# Shaping a minibinder for a monooxygenase reductase subunit

A tyrosine on a strand, with an arginine and a phenylalanine close by in sequence, is the landmark of this site on the 4-hydroxyphenylacetate 3-monooxygenase reductase subunit from Commensalibacter. The binder is a helical protein of 72 residues. All structures and binding effects here are predictions, not measurements, and may be mistaken.

Target sequence: MNLSILNQEQKNFRDAMSQLAAGVCIITTNGNTGPHGITATSVCSITDTPPTILVCINKKSKVNQIFKDNQNICINILSSKHLDAAKHFAGITKVSMQDRFLQDEWQKTDKNPPYLKDALVYLKGQINEIKEYGTHSLFFTNINIININNKNDNLVYYDRNFCSTSKILDIK

Starting binder: MLEEYLELLEEALEENDYDNAQVALFNYFDYAYENGISSSLSDQADGWFEGPFPKKEFLEAAREALEELKAQ

Modelled complex:
């Protein structure tokens, strides 16, 4: 029996989650195999005592083990101007992992994660604890460097599309 | 197994079934990795395990991937 086809419950759950608008990030790491990154929305603030962010990554992806090996992590919160980068790291373009970091305002370092200089925010840290839950690893990341670039719009994933934000104006 | 996943991918793409196309690609690369089979699409596949990706562009990328994988 082929079990690769989603049942109705799984499809309904994915449809429901598509309506939960989420900020788009590129999560990066660096180590012995070079810099790697992945587009993700599976990012959640846990606590500020100490500053801790949860990142969830599928156990079967190659990047999951690379994060575990490197232990370092950068969370790059995107604005709409980073749409092409988000597409590259989501796997919908043919740009290689190496070439992705040669575009945009990526700052490459020897052993530290690449970071996007003009991201809305970039958060650098170390993985403190890993839990395995079902199909995913939960990476609890202690943040030690925070940079904020004071932009207003965000790149958002909603209804299976990349969207931008705008403020709701109270015009009466 | 790889051929079966490609058949499922092709069927999903014919129906514009975003979710099952993603599942078929995920299963293809999971099996390929487990069996040491390399692919020129490995950088793209990292993104397919996780999403997010816009529906239209994903379906286009998946159709291109199908043709490339069938040629291997």
């Amino acid at each position: 029996m082929n079990l690769s086809i989603l049942n109705q419950e799984q499809k309904n759950f994915r449809d429901a989650m598509s309506q939960l608008a989420a900020g788009v990030c590129i999560i990066t790491t660096n180590g012995n195999t070079g810099p790697h990154g992945i587009t993700a929305t599976s990012v959640c603030s846990i606590t500020d005592t100490p500053p801790t962010i949860l990142v969830c990554i599928n156990k079967k992806s190659k990047v999951n083990q690379i994060f575990k090996d490197n232990q370092n992590i950068c969370i790059n919160i995107l604005s709409s101007k980073h749409l092409d980068a988000a597409k590259h790291f989501a796997g919908i373009t043919k740009v290689s992992m190496q070439d992705r970091f040669l575009q945009d305002e990526w700052q490459k370092t020897d052993k530290n994660p690449p970071y996007l200089k003009d991201a809305l925010v970039y958060l650098k840290g170390q993985i403190n604890e890993i839990k395995e839950y079902g199909t995913h690893s939960l990476f609890f990341t202690n943040i030690n460097i925070i940079n904020i670039n004071n932009k207003n719009d965000n790149l958002v994933y909603y209804d299976r599309n990349f969207c931008s934000t705008s403020k709701i104006l109270d015009i009466k | 197994m790889l051929e079966e996943y490609l058949e499922l991918l092709e069927e999903a793409l014919e129906e514009n079934d975003y979710d099952n196309a993603q599942v078929a690609l995920f299963n293809y690369f999971d099996y390929a990795y487990e069996n040491g089979i390399s692919s020129s699409l490995s950088d793209q596949a990292d993104g397919w395990f996780e999403g997010p990706f816009p529906k239209k562009e994903f379906l286009e990328a998946a159709r291109e991937a199908l043709e490339e994988l069938k040629a291997q």

Mutations always refer to the binder, and each candidate is built from and compared with the best design so far.

## Helix 3 and its neighbors

What does D43Q + Q44A + E50L + E68D do? In helix 3, D43 and Q44 hydrogen-bond to the target backbone at M97 and T93, and E50 to target S42 and the N58 backbone. E68 in helix 4 pairs with target K94. The candidate ranks worse. D68 keeps the salt bridge, but the helix 3 bonds vanish, a plausible cost that cannot be assigned to one mutation.

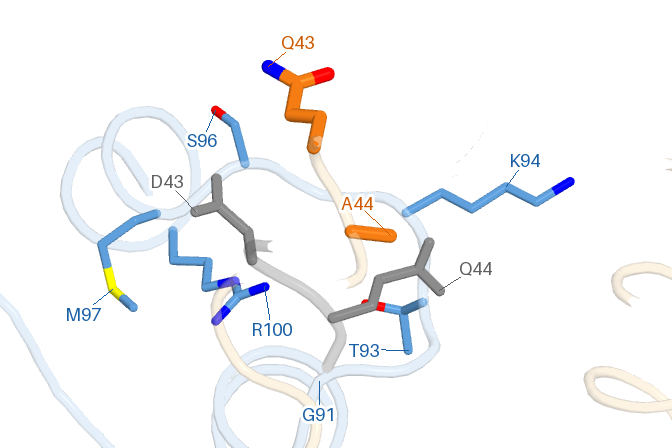
Q44A and D43Q near target T93, K94 and M97, with old side chains gray, new ones orange and target residues blue. Each close-up shows one of several predicted models, with close polar atoms joined by dashes; the text goes by what most predictions agree on, which may be fewer bonds.

How does P54A fare? This proline, in the loop after helix 3, rests against target I92 and F162. The mutation is computed to be unfavorable. Alanine only grazes F162 and leaves I92, so the ring probably supplies hydrophobic contact and may also stiffen the loop.

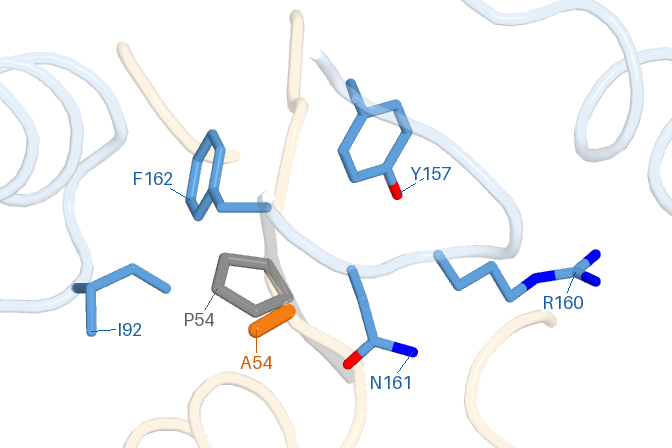
P54A beside target I92, Y157 and F162.

What about V23Y, where helix 2 lies against target S4 and L6? The ranking is about the same, and valine stays. Tyrosine also reaches target I5, but that extra contact seems to count for little.

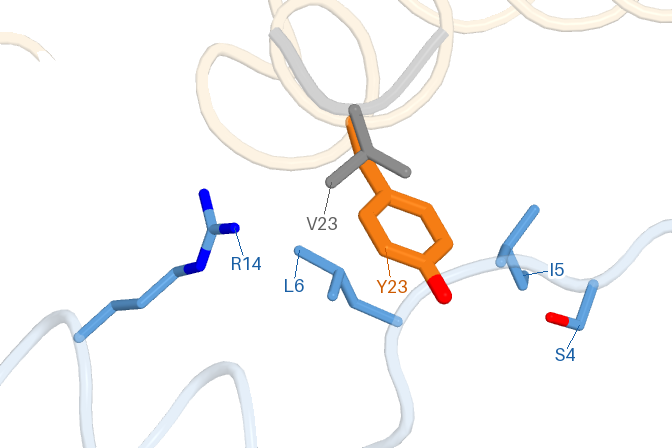
V23Y beside target S4, I5 and L6.

What follows from E50S? Besides its hydrogen bonds, the glutamate presses against target I38 and I57. The candidate performs about equally in silico and is not adopted. Serine bonds to the target T39 backbone instead, perhaps offsetting the lost contacts.

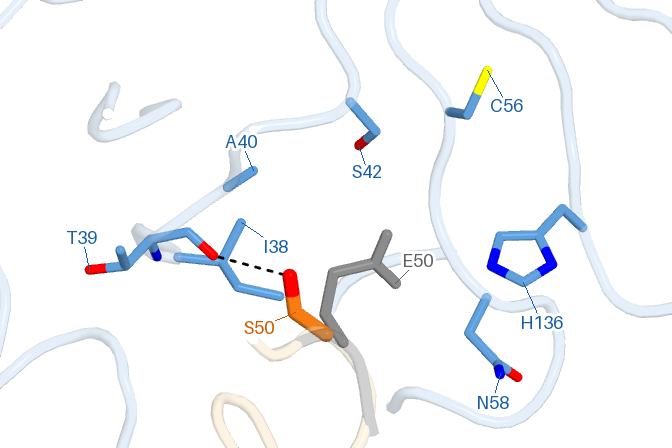
E50S near target T39, S42 and N58.

And E50D, which shortens that same glutamate while keeping its charge? It outperforms in silico and becomes the best design so far. Aspartate gives up target S42, I38 and I57, but keeps the N58 backbone bond, lies against N58 and bonds to H136. The shorter reach may position the carboxylate better for these partners.

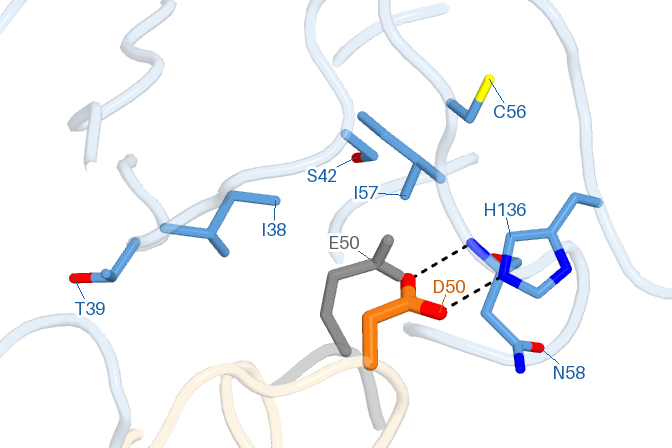
E50D near target S42, N58 and H136.

## The loop after helix 3 and the surrounding helices

What happens with P52A? This loop proline nestles against target T39, A40, T41, Y157 and F162. The candidate ranks worse. Alanine retains only T39 and A40, suggesting that the ring is needed to reach the aromatic side chains.

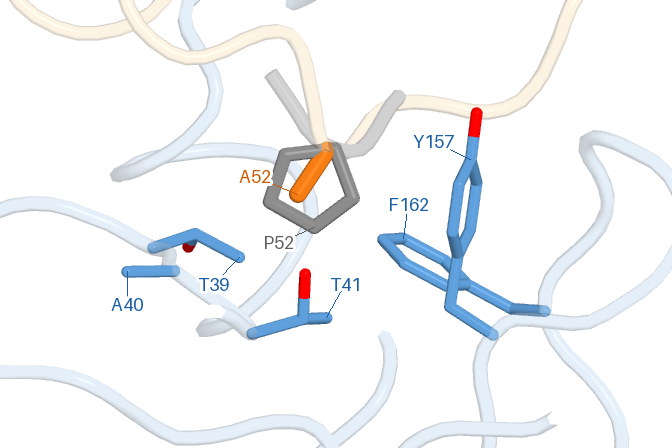
P52A among target T39, A40, T41, Y157 and F162.

How does F49N + G51E + P52Q + F58M compare? F49 lies along target N58, K60 and S61, and P52 sits by Y157. G51 only skims target T39 and A40, as F58 does I92. The set is computed to be strongly unfavorable. The binder shifts, with N49 now against target I38 and I57, Q52 against M17 and Y157, and binder Y18 no longer bonded to Y157. Losing the proline may contribute, though no mutation is isolated.

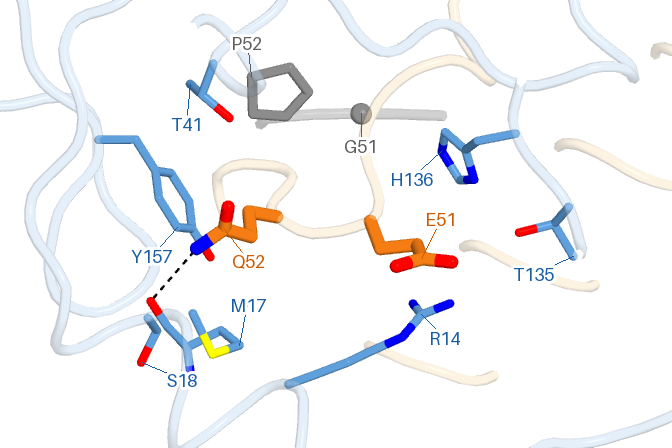
P52Q and G51E near target M17, H136 and Y157, with the old binder laid onto the new pose.

What comes of D19W + N27D + E34H + E64K? In helix 2, D19 forms salt bridges with target R14 and R160, N27 brushes S4, and E34 pairs with K60. E64 in helix 4 pairs with target K94. This candidate underperforms by a wide margin in silico. W19 rests on the arginines and bonds to target D15, and D27 bonds to S4, but H34 and K64 have no lasting partner. Stripping acids from opposite these basic residues is a likely cost.

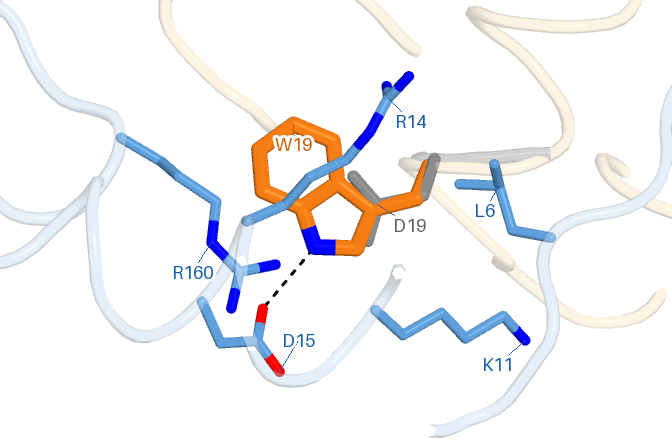
D19W beside target R14, D15 and R160.

Where does F26A + D50Q + F53T + A61V land? F26 touches target K60, D50 bonds to the N58 backbone and H136, and both F53 in the loop and A61 in helix 4 meet I92. The candidate ranks better, and all four mutations carry forward.

Q50 reaches target I38, A40 and I57, and hydrogen-bonds to S42 and the backbone of C56 and N58. Its amide can both donate and accept, which may suit these backbone groups. T53 keeps a backbone bond to target Y157 and adds contact with A90, V61 stays on I92, and A26 loses steady contact. The gain belongs to the set as a whole.

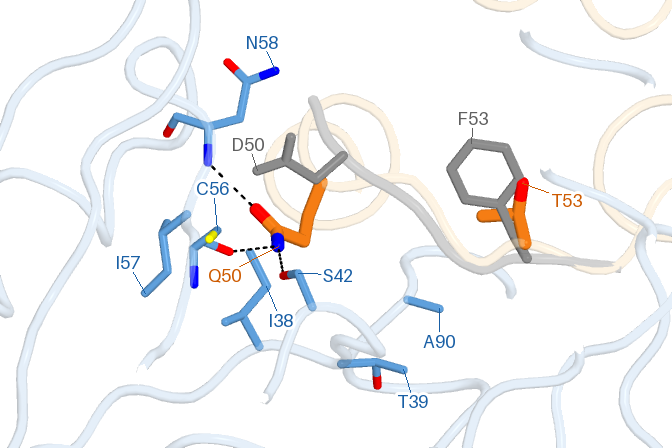
D50Q and F53T near target S42, C56, N58 and A90.

What does F49I change? The phenylalanine lies along target N58, K60 and S61, with its backbone bonded to N58. The mutation is computed to be favorable and joins the best design so far. Isoleucine keeps the same partners, so the contacts do not explain the gain; a more compact side chain may simply fit better.

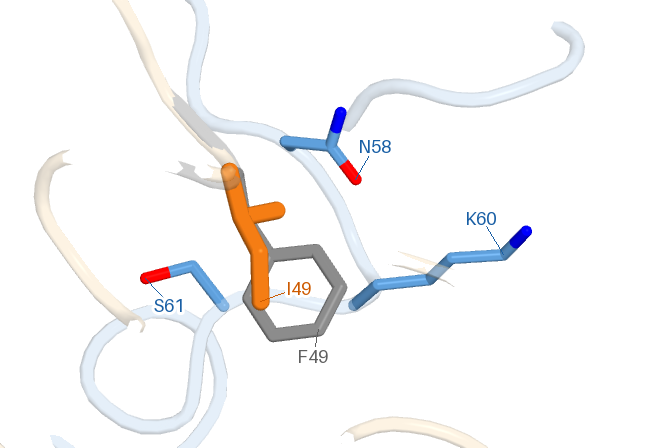
F49I against target N58, K60 and S61.

## Contacts around the target's G91–M97 stretch

How does N20D + Q44S + E57M + E68D turn out? N20 bonds to the target L6 backbone, and Q44 to the backbone of G91 and T93. E57 and E68 pair with target K87 and K94. The candidate ranks far worse, and the binder cannot be placed reliably. New contacts are therefore unknown, though disturbing several polar anchors at once could be responsible.

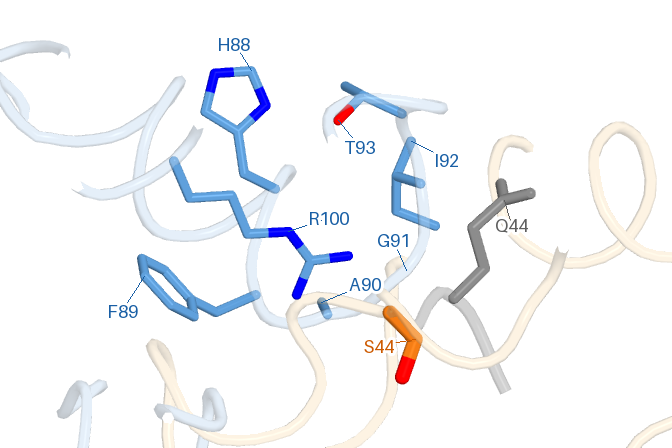
Q44S near target G91 and T93, with the variant laid onto the earlier design's pose.

What about P54F, a larger side chain in place of the proline on target I92 and F162? It underperforms in silico. Phenylalanine touches target L83, K87, N161 and F162 but leaves I92, while binder Y18 loses its bond to Y157. Both smaller and larger replacements thus lose I92, pointing to proline's particular shape.

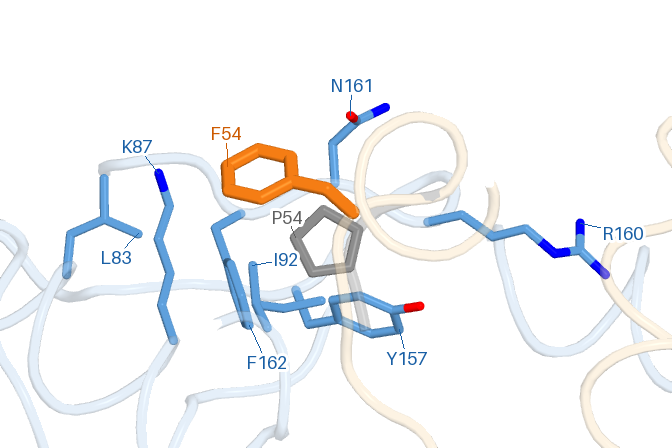
P54F among target L83, K87, I92 and F162.

Does D43E make a difference? The aspartate touches target M97 and bonds to its backbone, while its own backbone bonds to R100. The mutation is computed to be roughly neutral and is left out. Glutamate loses the R100 bond but keeps the M97 contacts, which may be enough.

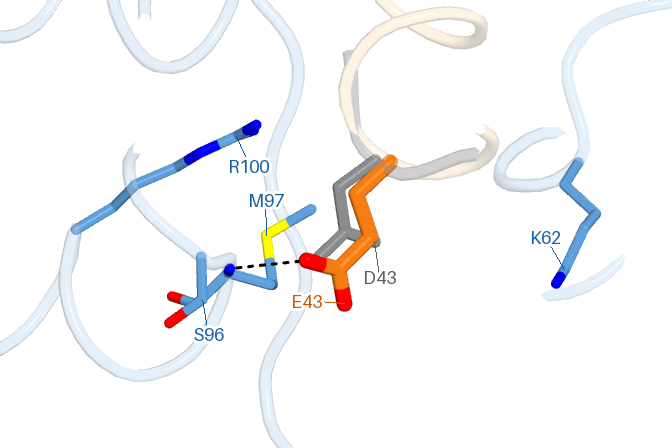
D43E beside target M97 and R100.

## Helices 1 and 2 and the adjoining surface

What results from L8F + D19A + A26V + N27S? L8 in helix 1 touches target I5, and D19 pairs with R14 and R160 while sitting near the like-charged D15. A26 grazes target K60, and N27 bonds to it. The ranking hardly moves, so none is kept. F8 and V26 mirror the old contacts, while A19 and S27 lose their polar links. Relief from target D15 and a new salt bridge between binder D30 and target K60 may compensate. The D19 bridges appear dispensable, at least in this combination.

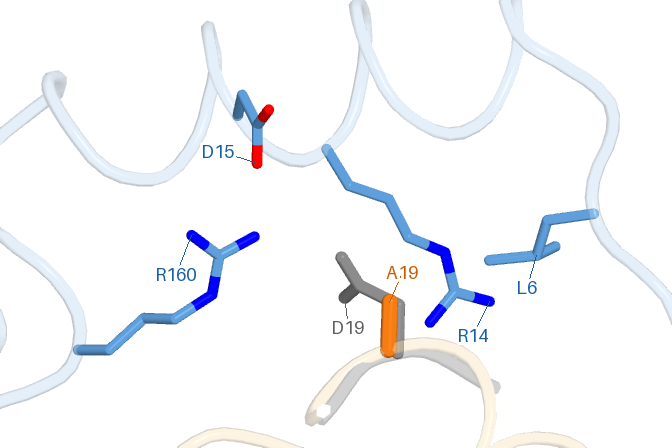
D19A near target R14, D15 and R160.

How does N20H + V23Y + Q44N + D46Y perform? N20 and V23 meet target L6, Q44 bonds to the G91 and T93 backbone, and D46 bonds to S61 and the K62 backbone. The set is computed to be highly unfavorable. H20 and Y23 still touch target L6, but N44 scarcely reaches G91, and Y46 moves onto N58 and K60. Since V23Y alone changed little earlier, the lost hydrogen bonds at 20, 44 and 46 are likelier causes.

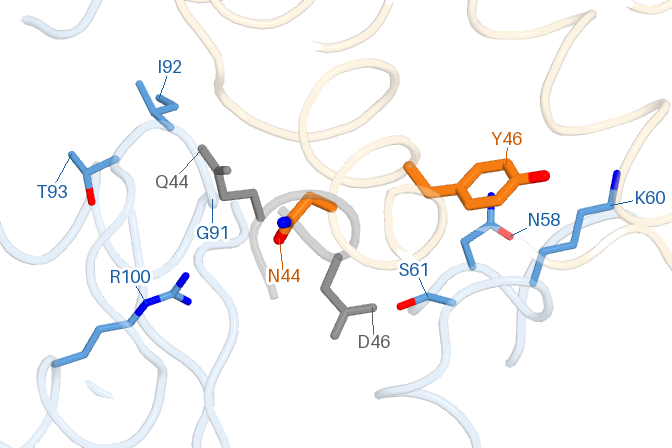
Q44N and D46Y near target N58, S61, G91 and T93.

What does L8Y do to the leucine's contact with target I5? The candidate ranks about level, and leucine stays. Tyrosine touches the same residue, so its ring and hydroxyl seem to add little.

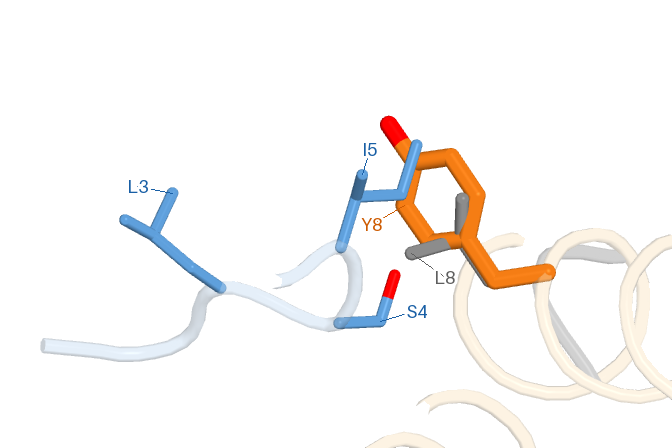
L8Y beside target L3, S4 and I5.

## What the target asks of a binder

The best design overall carries F26A + F49I + E50Q + F53T + A61V. It ranks far better than the start, and its interface is predicted with confidence.

Final binder: MLEEYLELLEEALEENDYDNAQVALANYFDYAYENGISSSLSDQADGWIQGPTPKKEFLEVAREALEELKAQ

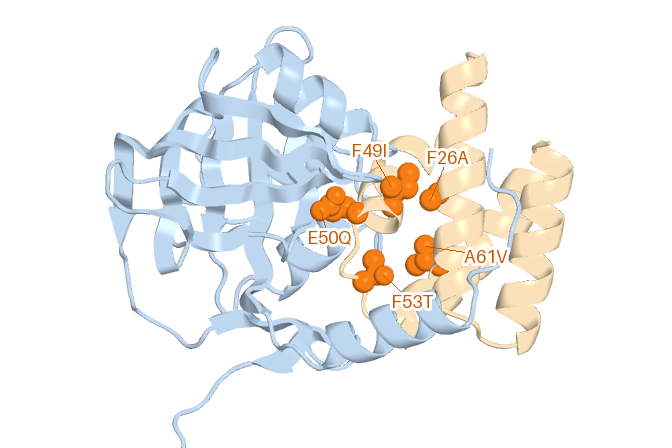
The final complex, with the target pale blue, the binder pale orange and side chains that differ from the start as orange spheres.

The predictions favor an interface centered on helix 3 and the following loop. They prefer proline at binder position 52, against target T39–T41 and Y157, and at 54, against I92 and F162. At 49, isoleucine is favored over phenylalanine. Position 50 appears to suit a polar side chain that bonds to the target N58 backbone: aspartate improves on glutamate, and glutamine is part of a further gain.

The predictions also favor keeping the hydrogen bonds of binder N20, Q44 and D46, and acids facing target K60, K87 and K94, though this evidence comes from combined mutations. Position 43 accepts either acid, and added aromatic bulk at 8 or 23 brings no clear predicted benefit. The changes to avoid, by these predictions, are replacing either loop proline and removing several polar anchors together.